# Designing a nanobody against the plasmid stabilization protein ParE

The target is the plasmid stabilization system protein ParE from Chitinophagaceae.

Target sequence: MAYKIIYKKRFQKRLFKLLDYLKSAWGEEVADEFIIRLQKRLQTLSKQPYIGAPSSVIKPVRSILITKHNRLYYRIKDDTIEVLNMYDTRRHPRKSIYL

Starting nanobody, numbered sequentially along the chain: DVQLVESGGGSVQAGGSLRLSCAASGKTFDIFLMGWFRQAPGKEREGVAAGFVRVSRTYYADSVKGRFTVSLDNAENTVYLQMNSLKPEDTALYYCAALVNFNTYVLDPEIYDYWGQGTQVTVSS

The predicted pose of the binder on its target:
């Protein structure tokens, strides 16, 4: 059975910013490819919620790569996946409240 | 809140074309997706076409691919549905919908937050 996914506002805000950045810096095709990749990863996550790497700092939090530069952070609560946020993988660990 | 107003419905013979419009007003800044849905008598509402407002990625039901084109005018907060090569089975009440939250099931009517009143499309053989 696939898990229901809900998306927290922090994730949605960062997704908006990333899409605007990708579109302006790299063009619409790159932004479209990111959305396609994100949809595929979320589909996989809904069927296999435990594939993400567990956080060593905040125990219920897990993460997966969307691209080599963007990591999605989520937690599993009952039958639901809560997508919490998304960060650039090159950022200093102290900038992510989940690492 | 978001208000959605559809227009452009009507009657056409099979093989014909129609263009639907949907104007969004109100708090439109947060819209992630806009889409078109349809409901024929005795059937459930189904997704037809949808697009992300901030990117050019669009989605279509298999039954309309190659015949219908969804497009968005972000400056006017308007979504269009160009329907070509219309068939009698396309006859339905067509609804515009908007989603202010992110989701990946873009053709599922149950995820959409706001709905228009619908515009009738009738395709005669």

All structures and binding outcomes here come from computation, and none has been measured.

## The CDR loops and the target's helices

Trial 1 swaps the binder's Phe32 to His, Ser56 to His and Phe102 to Thr, and is predicted to diminish binding sharply. In the starting design, Phe32 of CDR1 rests against the target's Gln12, Leu15 and Phe16, while Ser56 of CDR2 hydrogen-bonds to its Asp32. Phe102 of CDR3 sits among the target's Tyr7, Phe11, Gln12, Leu15, Leu38 and Leu42. The variant cannot be placed reliably. Polar groups probably suit those greasy surfaces badly, though no single swap can be blamed.

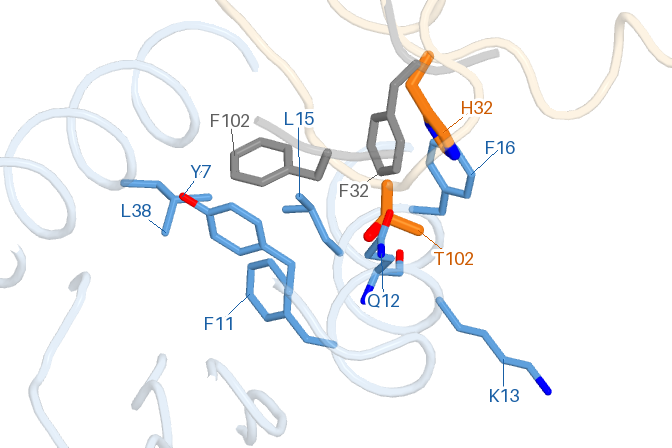
Phe102 to Thr and Phe32 to His, laid onto the earlier pose near the target's Tyr7, Phe11, Leu15 and Phe16, with old side chains gray, new ones orange and target residues blue. Each close-up shows one of several predicted models, with close polar atoms joined by dashes; some don't hold up in repeat predictions, and the text doesn't count them.

Trial 2, Thr104 to Pro, is predicted to leave binding about the same. The threonine touches the target's Gln39, while proline also reaches Tyr7 and Leu42 and gains a backbone hydrogen bond to Gln39. The binder's Tyr105 picks up the target's Gln43, but Phe102 loses its packing against Gln12, so the changes may cancel. The starting design remains the running best.

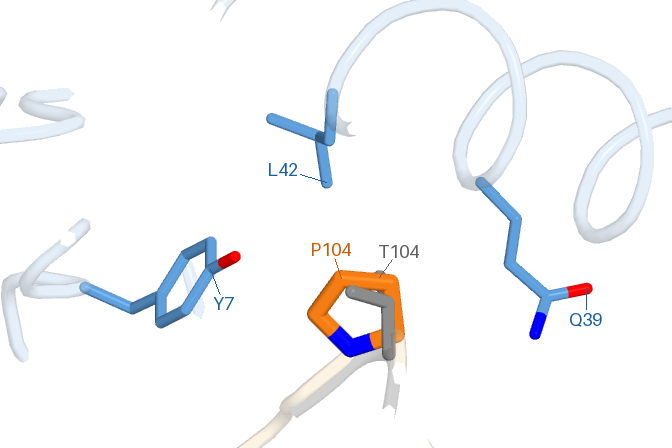
Thr104 to Pro beside the target's Tyr7, Gln39 and Leu42.

Trial 3 combines Arg54 to Leu, Ser56 to Asn and Tyr59 to Phe, and is predicted to diminish binding greatly. Leucine cannot make Arg54's salt bridge to the target's Asp20, and phenylalanine lacks the hydroxyl for Tyr59's hydrogen bond to Gln39. Asparagine may also fit Asp32 less well than serine. With no dependable pose, these remain suspicions, and the swaps are dropped.

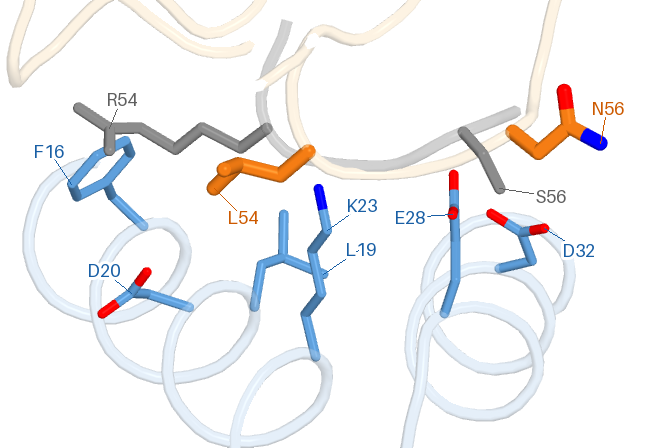
Arg54 to Leu and Ser56 to Asn near the target's Phe16, Asp20, Lys23 and Asp32.

In trial 4, Arg54 to Val, Asn101 to Leu and Phe102 to Arg are together predicted to diminish binding severely. No clear pose emerges. The set removes the salt bridge to the target's Asp20, alters Asn101 beside its Gln12 and puts a charge into the nonpolar patch around Phe102. Any of these could contribute, and none is kept.

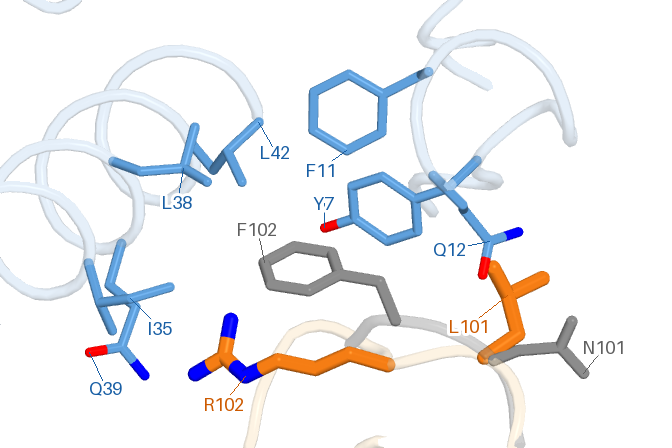
Phe102 to Arg and Asn101 to Leu, laid onto the earlier pose near the target's Tyr7, Phe11, Gln12 and Leu38.

## CDR3 and the patch around Phe11

Trial 5 makes only the swap Phe102 to Val, which is predicted to diminish binding. The pose becomes uncertain even though valine is hydrophobic. I infer that this patch needs size as well as greasiness, since a short branched side chain can hardly span the target's Tyr7, Leu15 and Leu42 as the ring does.

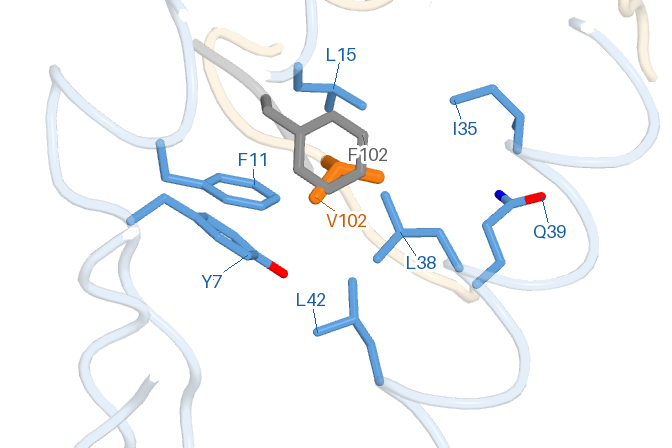
Phe102 to Val among the target's Tyr7, Phe11, Leu15, Leu38 and Leu42.

Trial 6 pairs Phe102 to Leu with Tyr105 to Trp and is also predicted to diminish binding, again without a trustworthy pose. Leucine may be a poor substitute for the flat ring. Tyr105 has no consistent target contact, but a bulkier tryptophan there could disturb the loop. The starting design is still the running best.

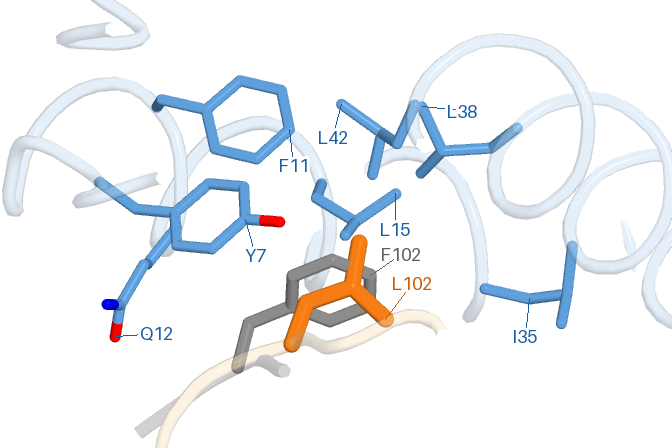
Phe102 to Leu among the target's Tyr7, Phe11, Leu15 and Leu38.

## CDR2 and neighbouring CDR1

Trial 7, Ser56 to Thr with Arg57 to Lys, is predicted to boost binding and becomes the running best. Threonine keeps serine's hydrogen bonds to the target's Asp32 and adds contact with Glu28. Lysine keeps arginine's backbone bond to Asp32 and its contact with Ile36, and now also lies against Asp32 and Ile35. The pair seems to fit this helix more closely while preserving the polar links.

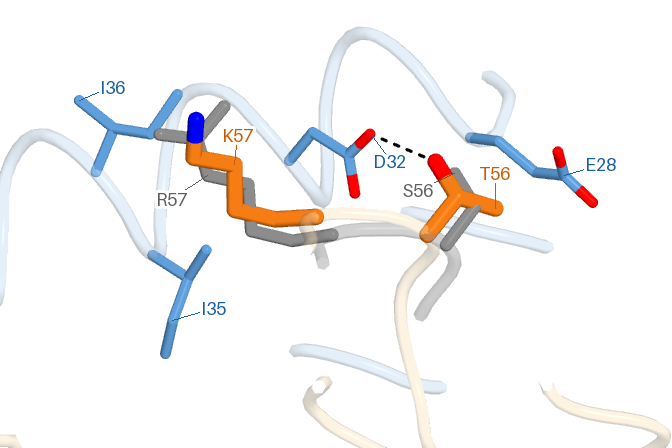
Arg57 to Lys and Ser56 to Thr against the target's Glu28, Asp32, Ile35 and Ile36.

Swapping Arg54 to Trp in trial 8 is predicted to diminish binding. Tryptophan still touches the target's Phe16, but the salt bridge to Asp20 is gone. Arginine probably suits the spot because its long chain can lean on the ring while its charged tip meets the acid, and it stays.

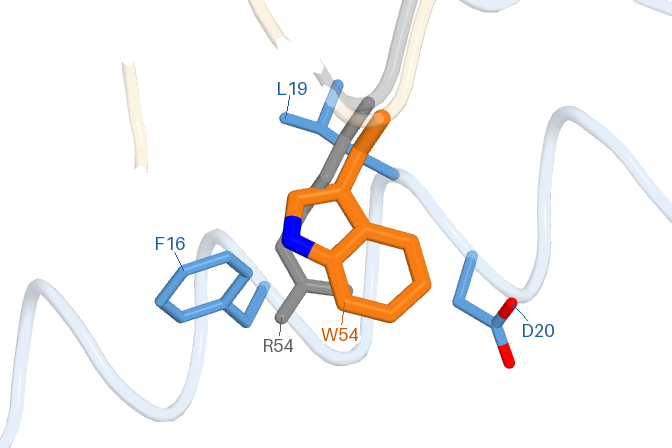
Arg54 to Trp near the target's Phe16, Leu19 and Asp20.

Trial 9 swaps Phe52 to Val and Val55 to Asn, with binding predicted to diminish steeply. In the running best, Phe52 covers the target's Ile35 and Gln39, and Val55 tucks against Leu19 and Ala31. The variant finds no convincing pose. Shrinking one side chain and making the other polar plausibly leaves this largely nonpolar surface poorly covered, so both are rejected.

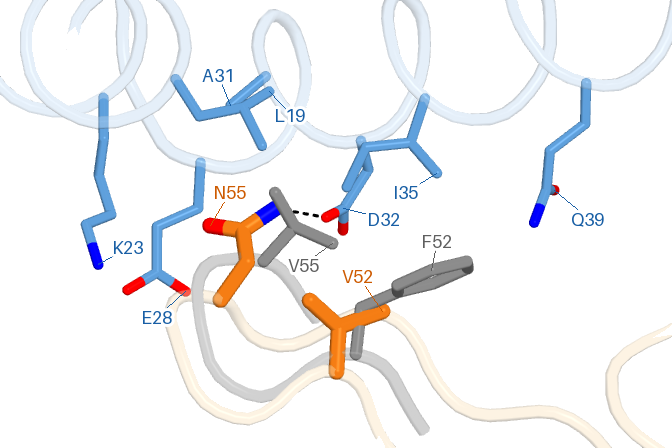
Val55 to Asn and Phe52 to Val near the target's Leu19, Ala31, Ile35 and Gln39.

Phe32 to Ile and Phe52 to Gln, in trial 10, are predicted to diminish binding heavily. The pair removes the ring over the target's Leu15, Phe16 and Leu19 along with the one over Ile35, and the placement becomes unreliable. Lost aromatic surface is a likely cause, although the two swaps cannot be separated. Both phenylalanines stay.

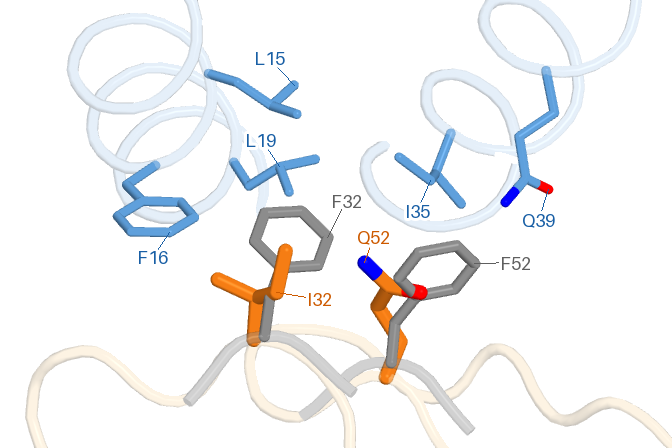
Phe32 to Ile and Phe52 to Gln facing the target's Leu15, Phe16, Leu19 and Ile35.

## Along the helix from Glu28 to Gln43

Trial 11, Thr104 to Ile, is predicted to boost binding, and joins Thr56 and Lys57 in the running best. Threonine by now touches the target's Gln39 and Leu42. Isoleucine keeps both, extends to Gln43 and gains a backbone hydrogen bond to Gln39. Proline made that bond too without a net gain, so the benefit probably owes more to the longer nonpolar side chain.

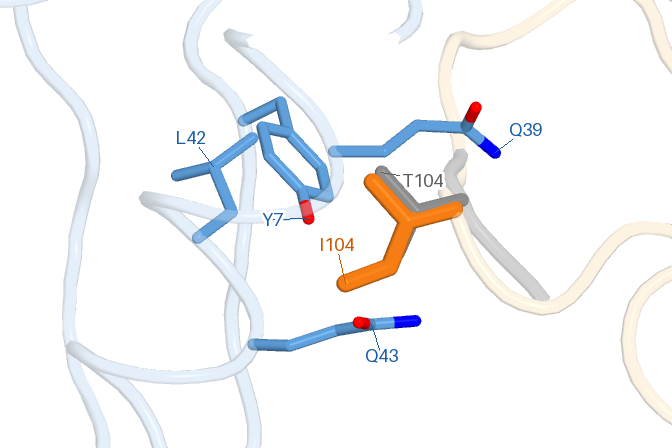
Thr104 to Ile beside the target's Gln39, Leu42 and Gln43.

In trial 12, Ile104 to Arg is predicted to diminish binding sharply. The backbone bond to the target's Gln39 and the Leu42 contact survive, but packing against Gln39 and Gln43 disappears. Across the interface, the binder's Arg54 loses its backbone bond to the target's Lys23. A long, charged side chain apparently fits this spot badly, so isoleucine stays.

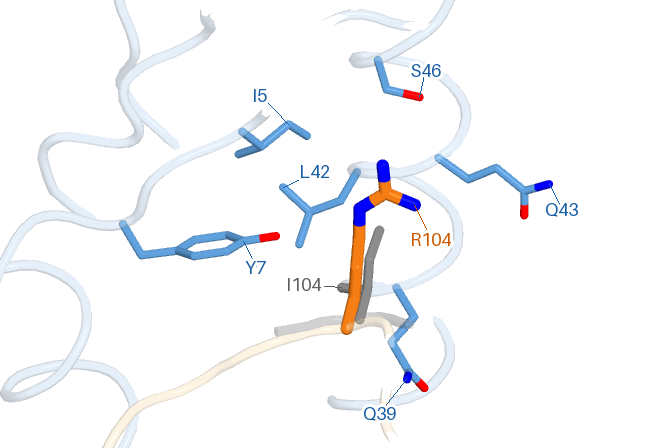
Ile104 to Arg near the target's Tyr7, Gln39, Leu42 and Gln43.

Trial 13 brings Thr56 to Val, Lys57 to Glu and Phe102 to His, and is predicted to diminish binding greatly. The variant has no credible pose and is discarded. Valine lacks the hydroxyl that bonds to the target's Asp32, glutamate brings a like charge beside that acid, and histidine makes the ring in the nonpolar patch smaller and more polar. Each is a plausible cost.

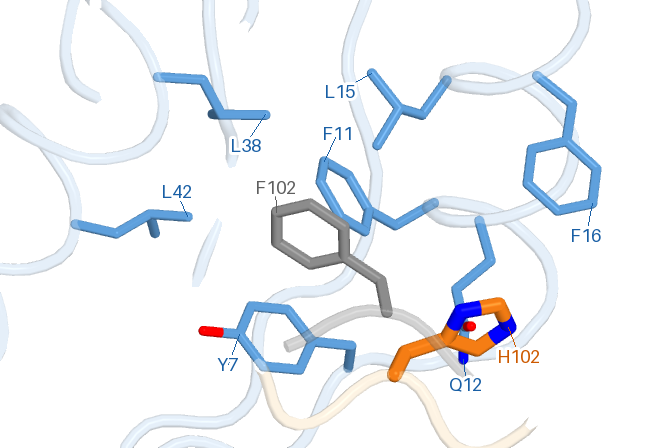
Phe102 to His, laid onto the earlier pose among the target's Tyr7, Phe11, Leu15 and Leu38.

Trial 14 returns Thr56 to Ser, and binding is predicted to be essentially unchanged. Serine keeps the bonds to the target's Asp32 and trades packing against Glu28 for a hydrogen bond, while Arg54 loses its backbone bond to the target's Lys23. Either small hydroxyl residue seems to serve, which hints that Lys57 mattered more in trial 7. The running best keeps threonine.

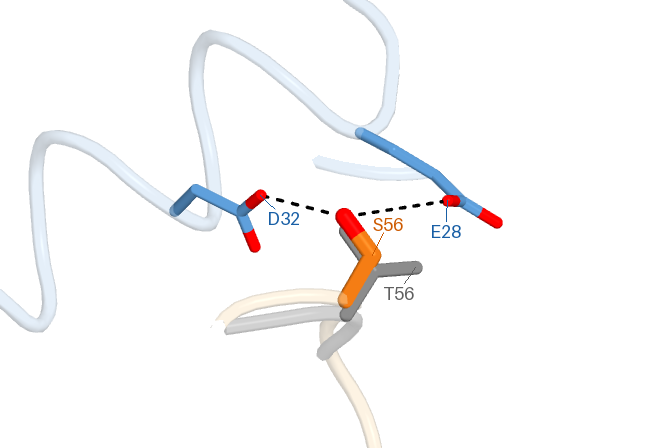
Thr56 to Ser beside the target's Glu28 and Asp32.

With Phe52 to Trp, trial 15 is predicted to boost binding, and the swap is carried forward. Phenylalanine touches the target's Ile35 and Gln39, whereas tryptophan here registers only Ile35. The broader ring may cover it better, but the contacts do not explain the gain.

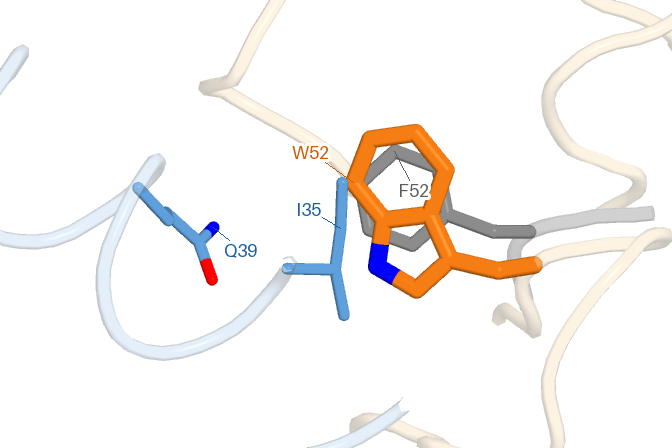
Phe52 to Trp over the target's Ile35 and Gln39.

Trial 16, Tyr59 to Ser, is predicted to diminish binding. Tyrosine both leans on the target's Gln39 and hydrogen-bonds to it, while serine makes no lasting target contact. The binder's Phe32 also slips from the target's Gln12. Serine has a hydroxyl but presumably lacks the reach, so Tyr59 stays.

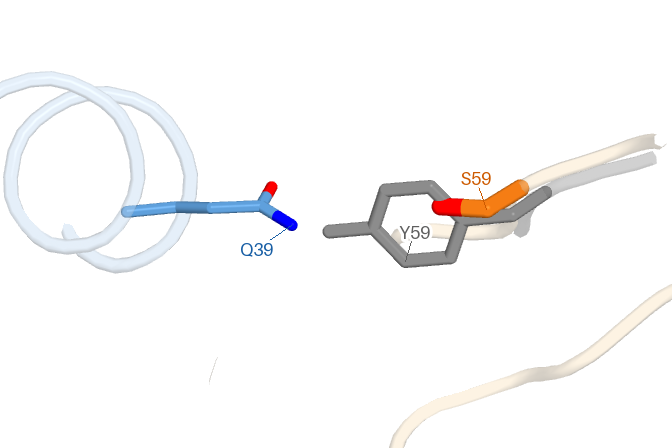
Tyr59 to Ser opposite the target's Gln39.

## CDR1 and the helix from Gln12 to Leu19

Trial 17 swaps Phe29 to Asp, Phe32 to Trp and Leu99 to Ala, is predicted to boost binding, and becomes the running best. Tryptophan keeps phenylalanine's contacts with the target's Gln12, Leu15 and Phe16, reaches Leu19 and hydrogen-bonds to Gln12. Position 29 only grazes the target's Phe16 before and after, and position 99 has no regular target contact. Elsewhere, the binder's Asn101 gains a hydrogen bond to Gln12 and Val55 meets Ile35, while Phe102 loses Leu42. Trp32 is the most visible explanation, but it is never tested alone.

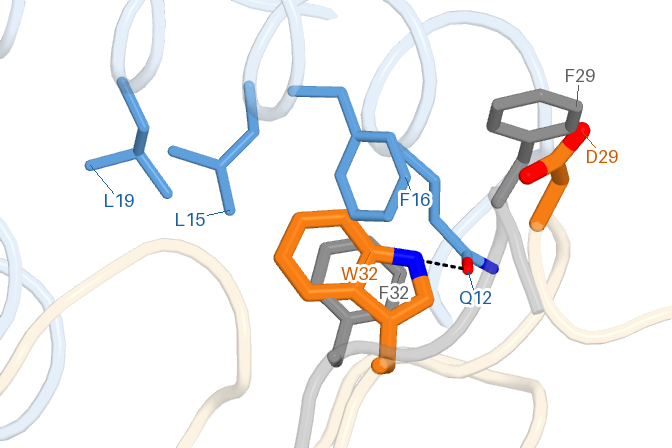
Phe32 to Trp and Phe29 to Asp near the target's Gln12, Leu15, Phe16 and Leu19.

## What ParE wants from a binder

The design from trial 17 is the overall best, carrying Asp29, Trp32, Trp52, Thr56, Lys57, Ala99 and Ile104. It is predicted to bind far better than the start, with a confidently modelled interface.

Final sequence: DVQLVESGGGSVQAGGSLRLSCAASGKTDDIWLMGWFRQAPGKEREGVAAGWVRVTKTYYADSVKGRFTVSLDNAENTVYLQMNSLKPEDTALYYCAAAVNFNIYVLDPEIYDYWGQGTQVTVSS

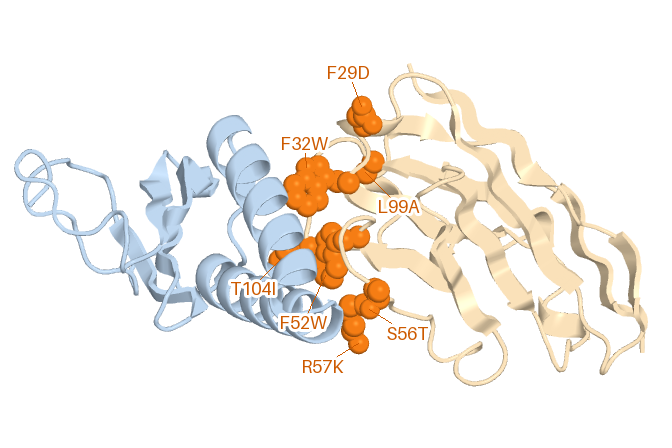
The final complex, with the target pale blue, the binder pale orange and side chains that differ from the start as orange spheres.

The predictions favor large aromatic side chains over the target's nonpolar helical surface: Phe102 in the patch around Tyr7, Phe11 and Leu38, Trp52 over Ile35, and Trp32 against Leu15, Phe16 and Leu19. Smaller nonpolar residues complete the cover, with Val55 by the target's Ala31 and Ile104 by its Leu42.

Around that core, they favor matched polar partners: Arg54 for the target's Asp20, threonine or serine at 56 with Lys57 for its Asp32, and Tyr59 for its Gln39. The binder's Trp32, Asn101 and Phe102 backbone supply hydrogen bonds to the target's Gln12.

They argue against shrinking Phe102 or Tyr59, giving up the charge at 54, or putting arginine at 104. Smaller or polar residues at binder positions 32 and 52, asparagine at 55 and an acid at 57 also look worth avoiding, though that evidence comes only from combined swaps.